Researcher: The binder covers a surface where helices and loops flank several strands, mixing hydrophobic side chains with polar and charged ones. It belongs to our target, a DUF1398 domain-containing protein from Chloroflexota.

The target sequence is: MFTLAQMNELHDRLGNAETLQIYLQALNAIGVDTFSSFITDGHSEFLGKDGQKVVSPPAHEILTVATTSNREKFMEHLDRHLQGKTNYLEMSKGLAESGIAKWTFDTNRMMVTYYDKADNEMLAEEVK

The starting minibinder, 78 residues long, is: SRSFEELSPEAQRLLEELRRVLREKGFENPDRIAENILEAAGDDDEKFERMLRNLIRQVRGGVSPRQFFRYAWVIFFQ

Predicted complex (target, then binder):
């Protein structure tokens, strides 16, 4: 059974010297299957087997996620951020307007997936 | 968020180094990326310095822009 304190400890190790791959492997080793971040307020959910869940607190103001998703608009906002043209909050606002509700790391498959409010996959990529 | 001048001297040096390695490795808009990282800085200089050293190490190691973005997003906002 994993705890928020363990999540914080692993997060600190990531910031100090570890890669995202090592972080996800460490989460998997303590029983976390997925790690999701929610666009509406930036909180995270760490899910394990049998419905085990740890929730971290919100990271930003409430954003309204559009009920109709737009993949092309989402990709444009994501690309702008990857080009350094927007900060985290600006990108999050663009994703919310594009209908993106969350992004999820799968610690077994080493994948990150972006979802709309209806849980449709908008983009899935390997974590390297 | 803190201004550049409010950072410790070591954090200032590390942020300038990050800008330099981002440029060397061909990231688009390295100056804006560094500014976005500065905006995400908390008020714990030692923690920020450790994060900057790790970012620099990964960029020197050839992390892609997508990997950099995901890493930074997790360490600064989760």
């Amino acid at each position: 059974m994993f705890t928020l304190a363990q999540m914080n400890e692993l997060h600190d190790r990531l910031g100090n010297a570890e890669t995202l791959q090592i972080y996800l492997q460490a989460l998997n080793a303590i029983g976390v299957d997925t790690f999701s971040s929610f666009i509406t307020d930036g909180h995270s959910e760490f899910l394990g087997k049998d419905g085990q869940k740890v929730v971290s607190p919100p990271a930003h103001e409430i954003l309204t996620v559009a009920t109709t998703s737009n993949r092309e608009k989402f990709m444009e906002h994501l690309d702008r951020h990857l080009q350094g043209k927007t900060n985290y909050l600006e990108m999050s606002k663009g994703l919310a307007e594009s209908g993106i509700a969350k992004w999820t790391f799968d610690t077994n498959r080493m994948m990150v997936t972006y979802y709309d409010k209806a849980d449709n996959e908008m983009l899935a990529e390997e974590v390297k | 968020s803190r201004s550049f001048e409010e950072l410790s001297p070591e954090a200032q040096r590390l942020l300038e180094e990050l800008r330099r390695v981002l440029r060397e490795k061909g990231f688009e808009n390295p100056d804006r990326i560094a500014e976005n990282i500065l905006e995400a800085a908390g008020d714990d200089d030692e923690k920020f310095e450790r994060m900057l050293r790790n970012l620099i190490r990964q960029v020197r190691g050839g992390v892609s822009p997508r990997q950099f973005f995901r890493y930074a997003w997790v360490i600064f906002f989760q």

Modeller: Every structure and every effect on binding here is a computational prediction, not a measurement. The binder's helix 4 lies across the strands, helix 2 meets the target's loop around G84, and helix 3 meets the target's stretch from L14 to E18.

Researcher: The first step is F77Y's aromatic swap, F77→Y, in helix 4, where the phenylalanine rests against the target's Y88. Before I order it, does it hurt binding?

Modeller: No, it is predicted to help greatly, and this becomes the working design. The tyrosine still meets the target's Y88 and also reaches its A59, while the binder's W73 gains contact with target L78. Keeping the ring probably preserves the aromatic packing, with the hydroxyl adding reach.

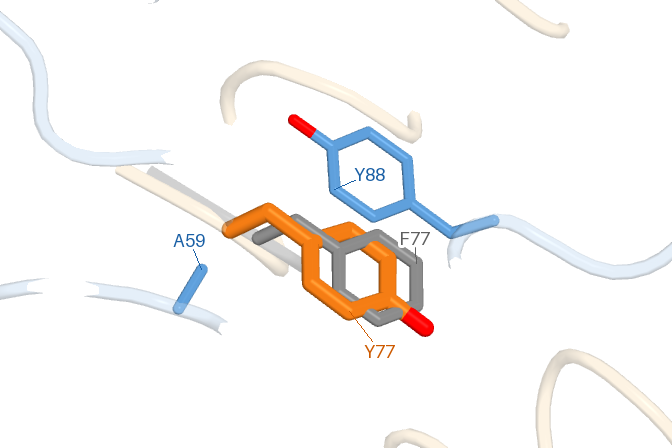
F77→Y is shown with the old side chain in gray, the new one in orange, and target residues A59 and Y88 in blue. The close-ups each come from a single predicted structure, whose polar contacts are dashed; the text counts only contacts that most of the models share.

Researcher: Assess whether E28→G with R66→Y damages binding. Loop residue E28 touches the target's Q83, while R66 in helix 4 lies against target L82 and forms a salt bridge with target E125.

Modeller: It does; predicted binding suffers badly. The variant cannot be placed on the target with confidence, so there are no new contacts to read. Losing the charge pair is a plausible cause, but glycine may also loosen the loop.

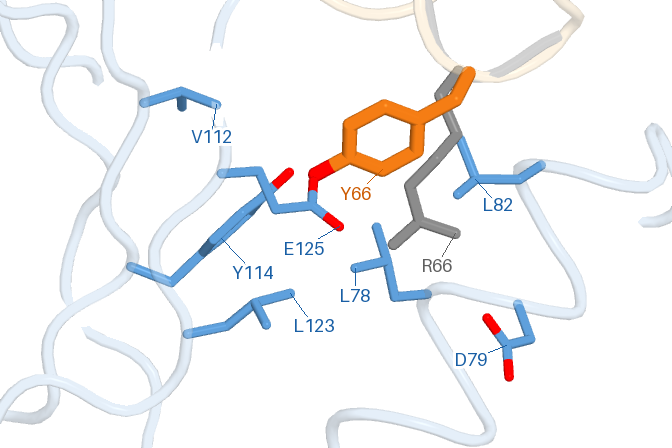
R66→Y is overlaid on the earlier design's pose, near target D79, L82 and E125.

Researcher: Would switching to R50→N with I75→A improve our hit? R50 in helix 3 hydrogen-bonds to the target's N16. I75 in helix 4 touches target G15 and bonds through its backbone to target H11.

Modeller: Yes, it is a predicted improvement, and both changes join Y77 in the working design. N50 keeps the bond to target N16, A75 sits against target L14, and the binder's Q78 gains a hydrogen bond to target Y88. Smaller side chains may let the helices settle better, though neither change can take the credit alone.

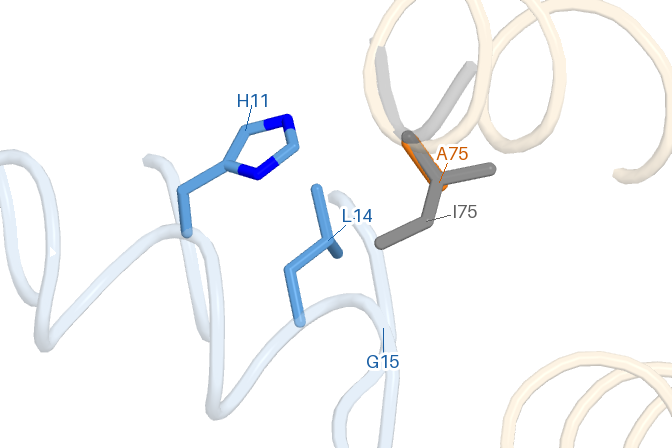
I75→A is shown beside target H11, L14 and G15.

Researcher: What do K47→R and W73→H together do to affinity? K47 in helix 3 has no lasting target contact. W73 in helix 4 nestles among the target's L78, H81, Y88, M91, W103 and Y114, and hydrogen-bonds to that histidine.

Modeller: They lower predicted affinity. H73 keeps the hydrogen bond but loses target L78 and Y114, while R47 bonds to target H11 and pairs with target D12. The smaller ring probably underfills the pocket, though this step cannot separate the two changes.

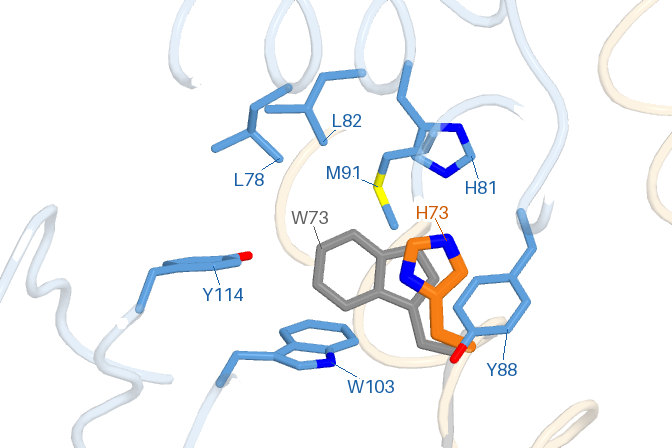
W73→H is shown among target L78, H81, Y88, M91, W103 and Y114.

Researcher: Before I order A40→G with W73→H, does that pair hurt binding? A40 in helix 2 makes no consistent contact with the target, and W73 fills the pocket we just discussed.

Modeller: Yes, modelled binding suffers severely. G40 likewise has no regular partner, and H73 retains only target Y88. Lost pocket packing is a likely cause, and glycine, which favors helices much less than alanine, may add to it.

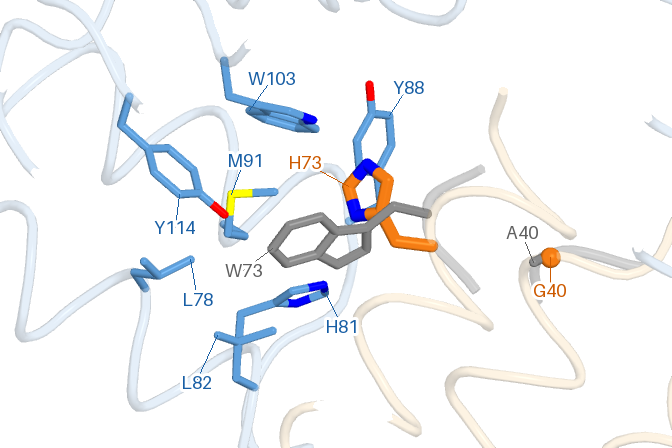
W73→H and A40→G are shown with target residues including H81, Y88, M91 and W103.

Researcher: Assess whether N54→L damages binding. This helix 3 asparagine hydrogen-bonds to the backbone of the target's L14 and E18, and touches its N16 and A17.

Modeller: It does; computed binding weakens. The leucine touches target L14, but its side chain cannot form hydrogen bonds, and the binder's Y71 also loses its bond to that residue's backbone. The exposed backbone here seems to need a polar partner.

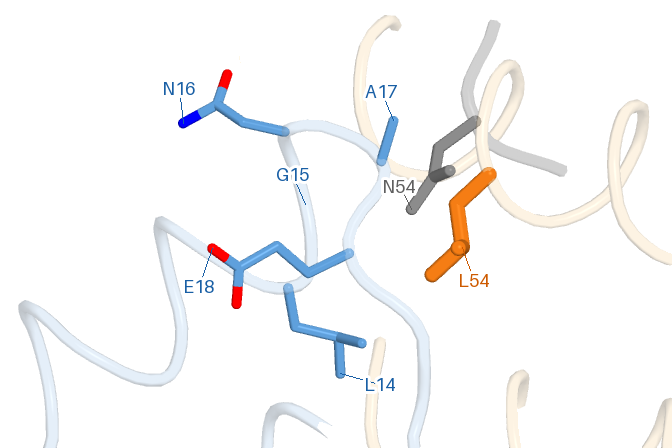
N54→L is shown against the target stretch from L14 to E18.

Researcher: Would K47→R alone improve on the working design? The lysine has no steady partner on the target.

Modeller: No, it is a large predicted setback. The arginine again forms a hydrogen bond to target H11 and a salt bridge with target D12. These look favorable, so the contacts explain neither the loss nor why it is larger than when W73→H comes along.

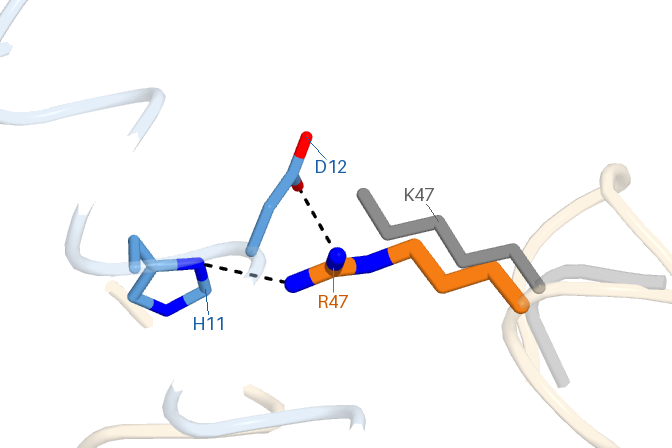
K47→R is shown near target H11 and D12.

Researcher: What does W73→H with Q78→H do to affinity? W73 occupies its hydrophobic pocket, and Q78, at the binder's tail, touches the target's F35 and hydrogen-bonds to its S37, S44 and Y88.

Modeller: Expected affinity falls. H78 keeps all the glutamine's partners, whereas H73 bonds to target H81 and packs against only target Y88 and M91. That points toward position 73 as the cause, without isolating it.

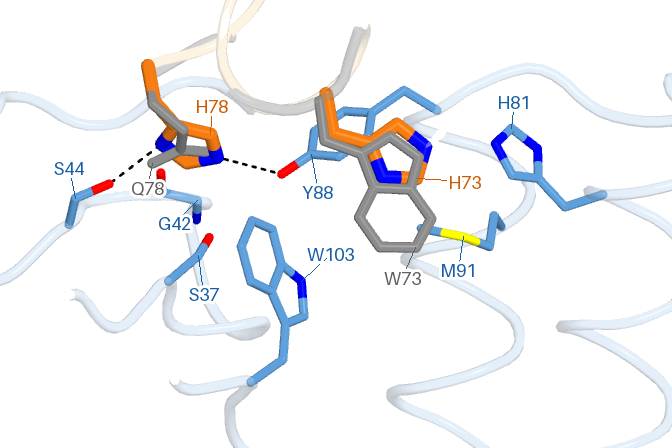
Q78→H and W73→H are shown with target S37, S44, H81, Y88, M91 and W103.

Researcher: Before N54→D with F69→M goes on the order sheet, does it hurt binding? N54 bonds to the target backbone at L14 and E18, and F69 in helix 4 leans on the target's H81 and L82.

Modeller: Yes, predicted binding drops sharply. M69 keeps the same neighbors, but D54 shifts its bonds to the backbone of target N16 and A17, and the binder's N50 loses its hydrogen bond. Aspartate's side chain cannot donate hydrogen bonds as asparagine's does, which may force the rearrangement. Losing the ring at 69 could also contribute.

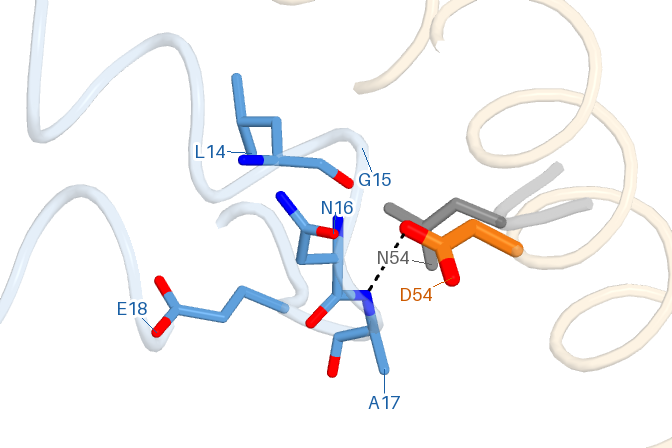
N54→D is shown beside target L14, G15, N16, A17 and E18.

Researcher: Assess whether W73→F damages binding. The tryptophan spans the pocket lined by the target's Y88, M91 and W103, and bonds to its H81.

Modeller: It does, heavily, in the prediction, and no reliable bound arrangement emerges. Phenylalanine is smaller and lacks the ring NH. Taken with the histidine variants, this suggests the pocket wants tryptophan's full bulk, perhaps along with its hydrogen bond.

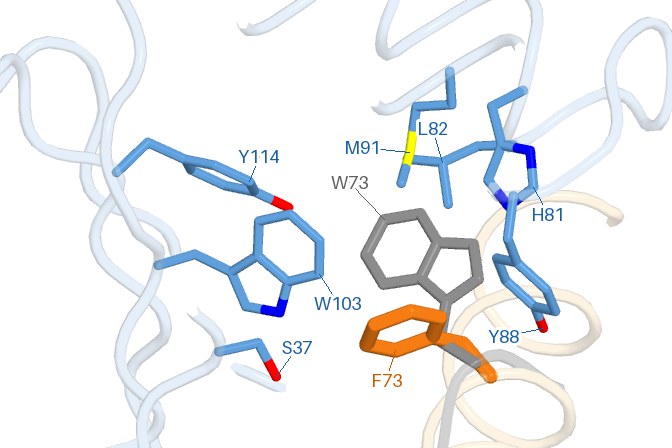
W73→F is shown among target H81, Y88, M91, W103 and Y114.

Researcher: Would adopting F69→L with R70→I improve our hit? F69 contacts the target's H81 and L82. Its helix 4 neighbor R70 touches target V112, forms a salt bridge with target E125 and bonds to the backbone of target E126.

Modeller: No, it is a major computed setback. L69 keeps the same partners, while I70 contacts target L20 and F105 in place of the arginine's. The new hydrophobic packing probably fails to repay the lost polar interactions, though the leucine may share the blame.

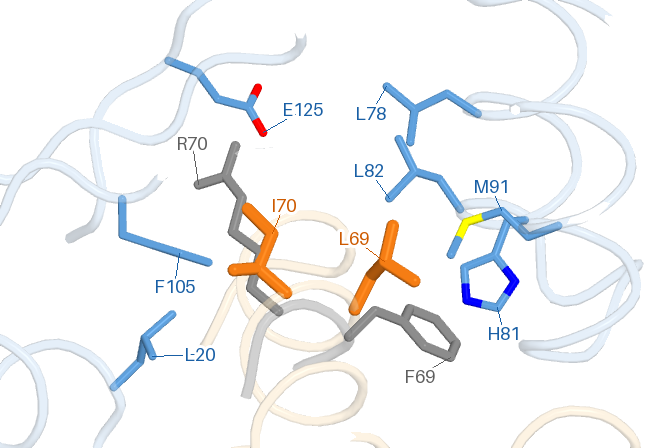
R70→I and F69→L are shown with target L20, H81, L82, F105 and E125.

Researcher: What does R70→N alone do to affinity, given the arginine's contacts with target V112, E125 and E126?

Modeller: It lowers predicted affinity greatly. Asparagine hydrogen-bonds to target E125, but the salt bridge and the other contacts disappear. This position appears to need length and positive charge, beyond simple polarity.

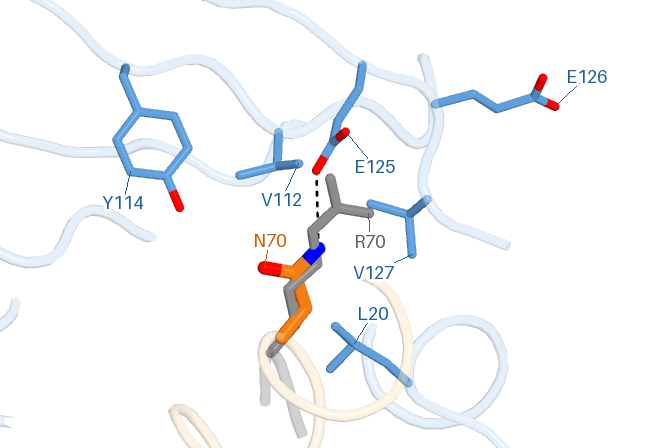
R70→N is shown near target V112, E125 and E126.

Researcher: Before I order R57→M with Y71→M, does it hurt binding? R57 in helix 3 only grazes the target's N16 and A17. Y71 in helix 4 rests on target L14 and bonds to the backbone there and at target G15.

Modeller: No, it is predicted to be essentially neutral, and the working design stays as it is. M57 meets target A17, and M71 lies against target L14 and L20. Added hydrophobic contact may offset the lost hydrogen bonds, or one change may mask the other.

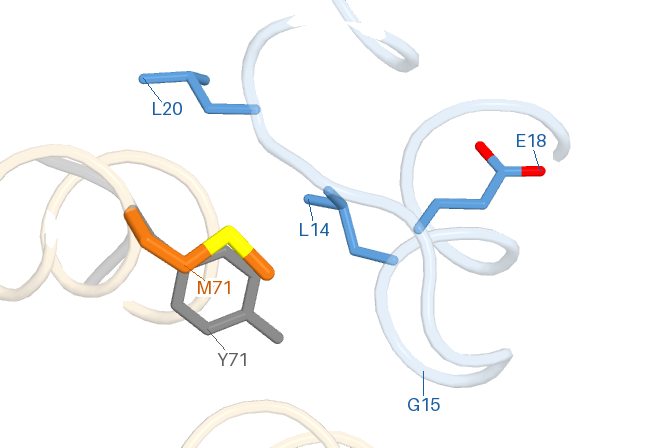
Y71→M is shown beside target L14, G15, E18 and L20.

Researcher: Assess whether R66→H damages binding. This is the arginine that lies along target L82 and pairs with target E125.

Modeller: It does; modelled binding is far weaker, with no trustworthy placement on the target. Histidine is shorter and mostly uncharged, so it probably cannot sustain the salt bridge. Here, replacing R66 is costly even with the binder's E28 intact.

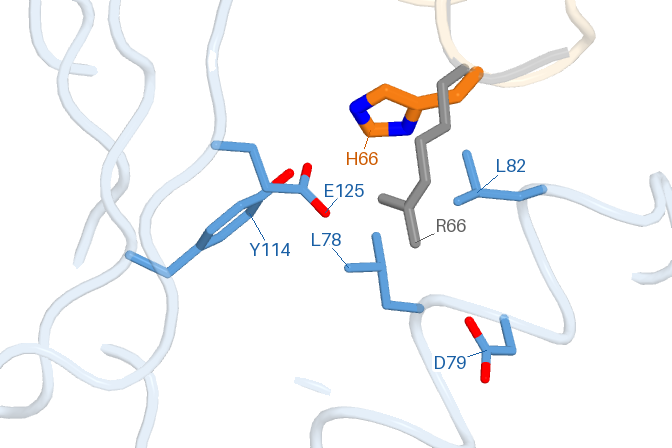
R66→H is overlaid on the earlier design's pose, near target D79, L82 and E125.

Researcher: Would moving to R32→E with V74→T be an improvement? R32 in helix 2 forms a salt bridge with target E90. V74 in helix 4 sits among the target's L14, L20, Y23, F35 and F105, with its backbone bonded to target H11.

Modeller: No, the prediction is a large setback. E32 merely brushes target G84 and K85, while T74 keeps the backbone bond but loses target Y23 and F105. Burying a hydroxyl among hydrophobic groups may be costly, as may placing an acid near target E90.

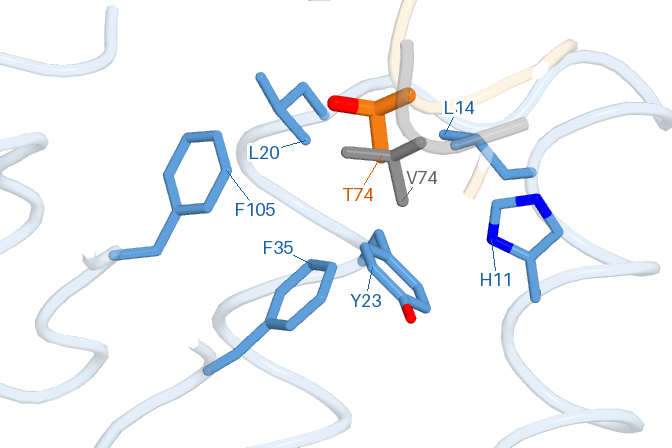
V74→T is shown among target H11, L14, L20, Y23, F35 and F105.

Researcher: What does A75→M do to affinity? The alanine in helix 4 sits against the target's L14.

Modeller: It lowers computed affinity. Methionine touches target L14 and G15 and bonds through its backbone to target H11, much like the original isoleucine. Despite the extra contacts, bulk here may keep the helix from seating well.

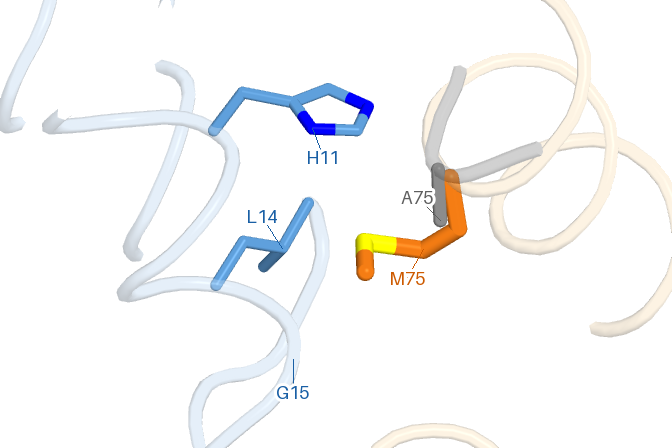
A75→M is shown beside target H11, L14 and G15.

Researcher: Before I order R32→N, does it hurt binding? It replaces the helix 2 arginine that pairs with target E90.

Modeller: No, predicted binding is about the same, and the change is not carried forward. N32 only skims target G84, so the salt bridge appears dispensable. The loss with R32→E and V74→T therefore more likely reflects the threonine, the reversed charge, or both.

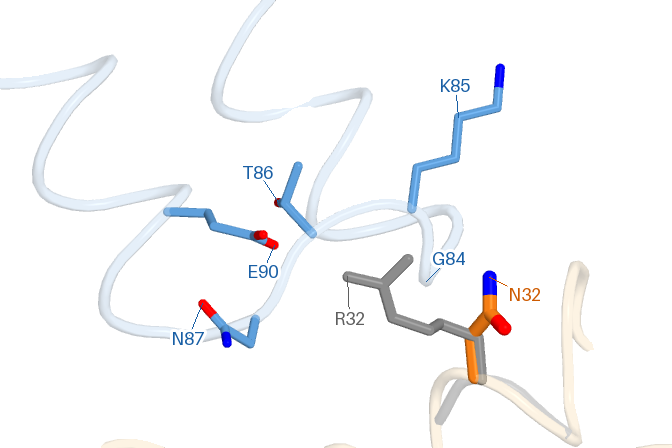
R32→N is shown near target G84, K85, T86, N87 and E90.

Researcher: Which design comes out best overall?

Modeller: The one carrying R50→N, I75→A and F77→Y, which is predicted to bind far better than the start and has a confidently modelled interface.

Its sequence is: SRSFEELSPEAQRLLEELRRVLREKGFENPDRIAENILEAAGDDDEKFENMLRNLIRQVRGGVSPRQFFRYAWVAFYQ

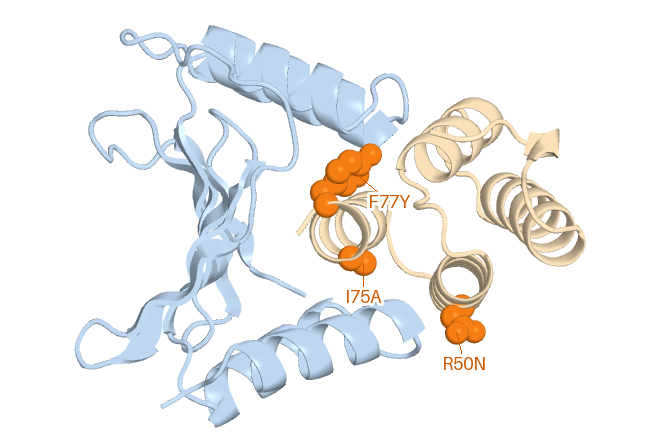
The whole final complex is shown with the target in pale blue, the binder in pale orange, and the side chains from R50→N, I75→A and F77→Y as orange spheres.

Researcher: So what does this target want from a binder?

Modeller: The predictions favor an interface carried by the binder's helix 4. Tryptophan at 73 fills the pocket around target Y88, M91 and W103, and arginines at 66 and 70 reach target E125. Tyrosine is preferred to phenylalanine at 77, and small alanine to methionine at 75. Valine at 74 probably suits its hydrophobic surroundings, though that evidence comes from a paired change. On helix 3, asparagine at 54 supplies hydrogen bonds to the target's backbone.

The binder appears more tolerant of asparagine at 32, or of methionines at 57 and 71 together. The predictions argue against smaller rings at 73, removing either arginine near target E125, replacing the amide at 54, and putting arginine at 47, however attractive its added contacts look.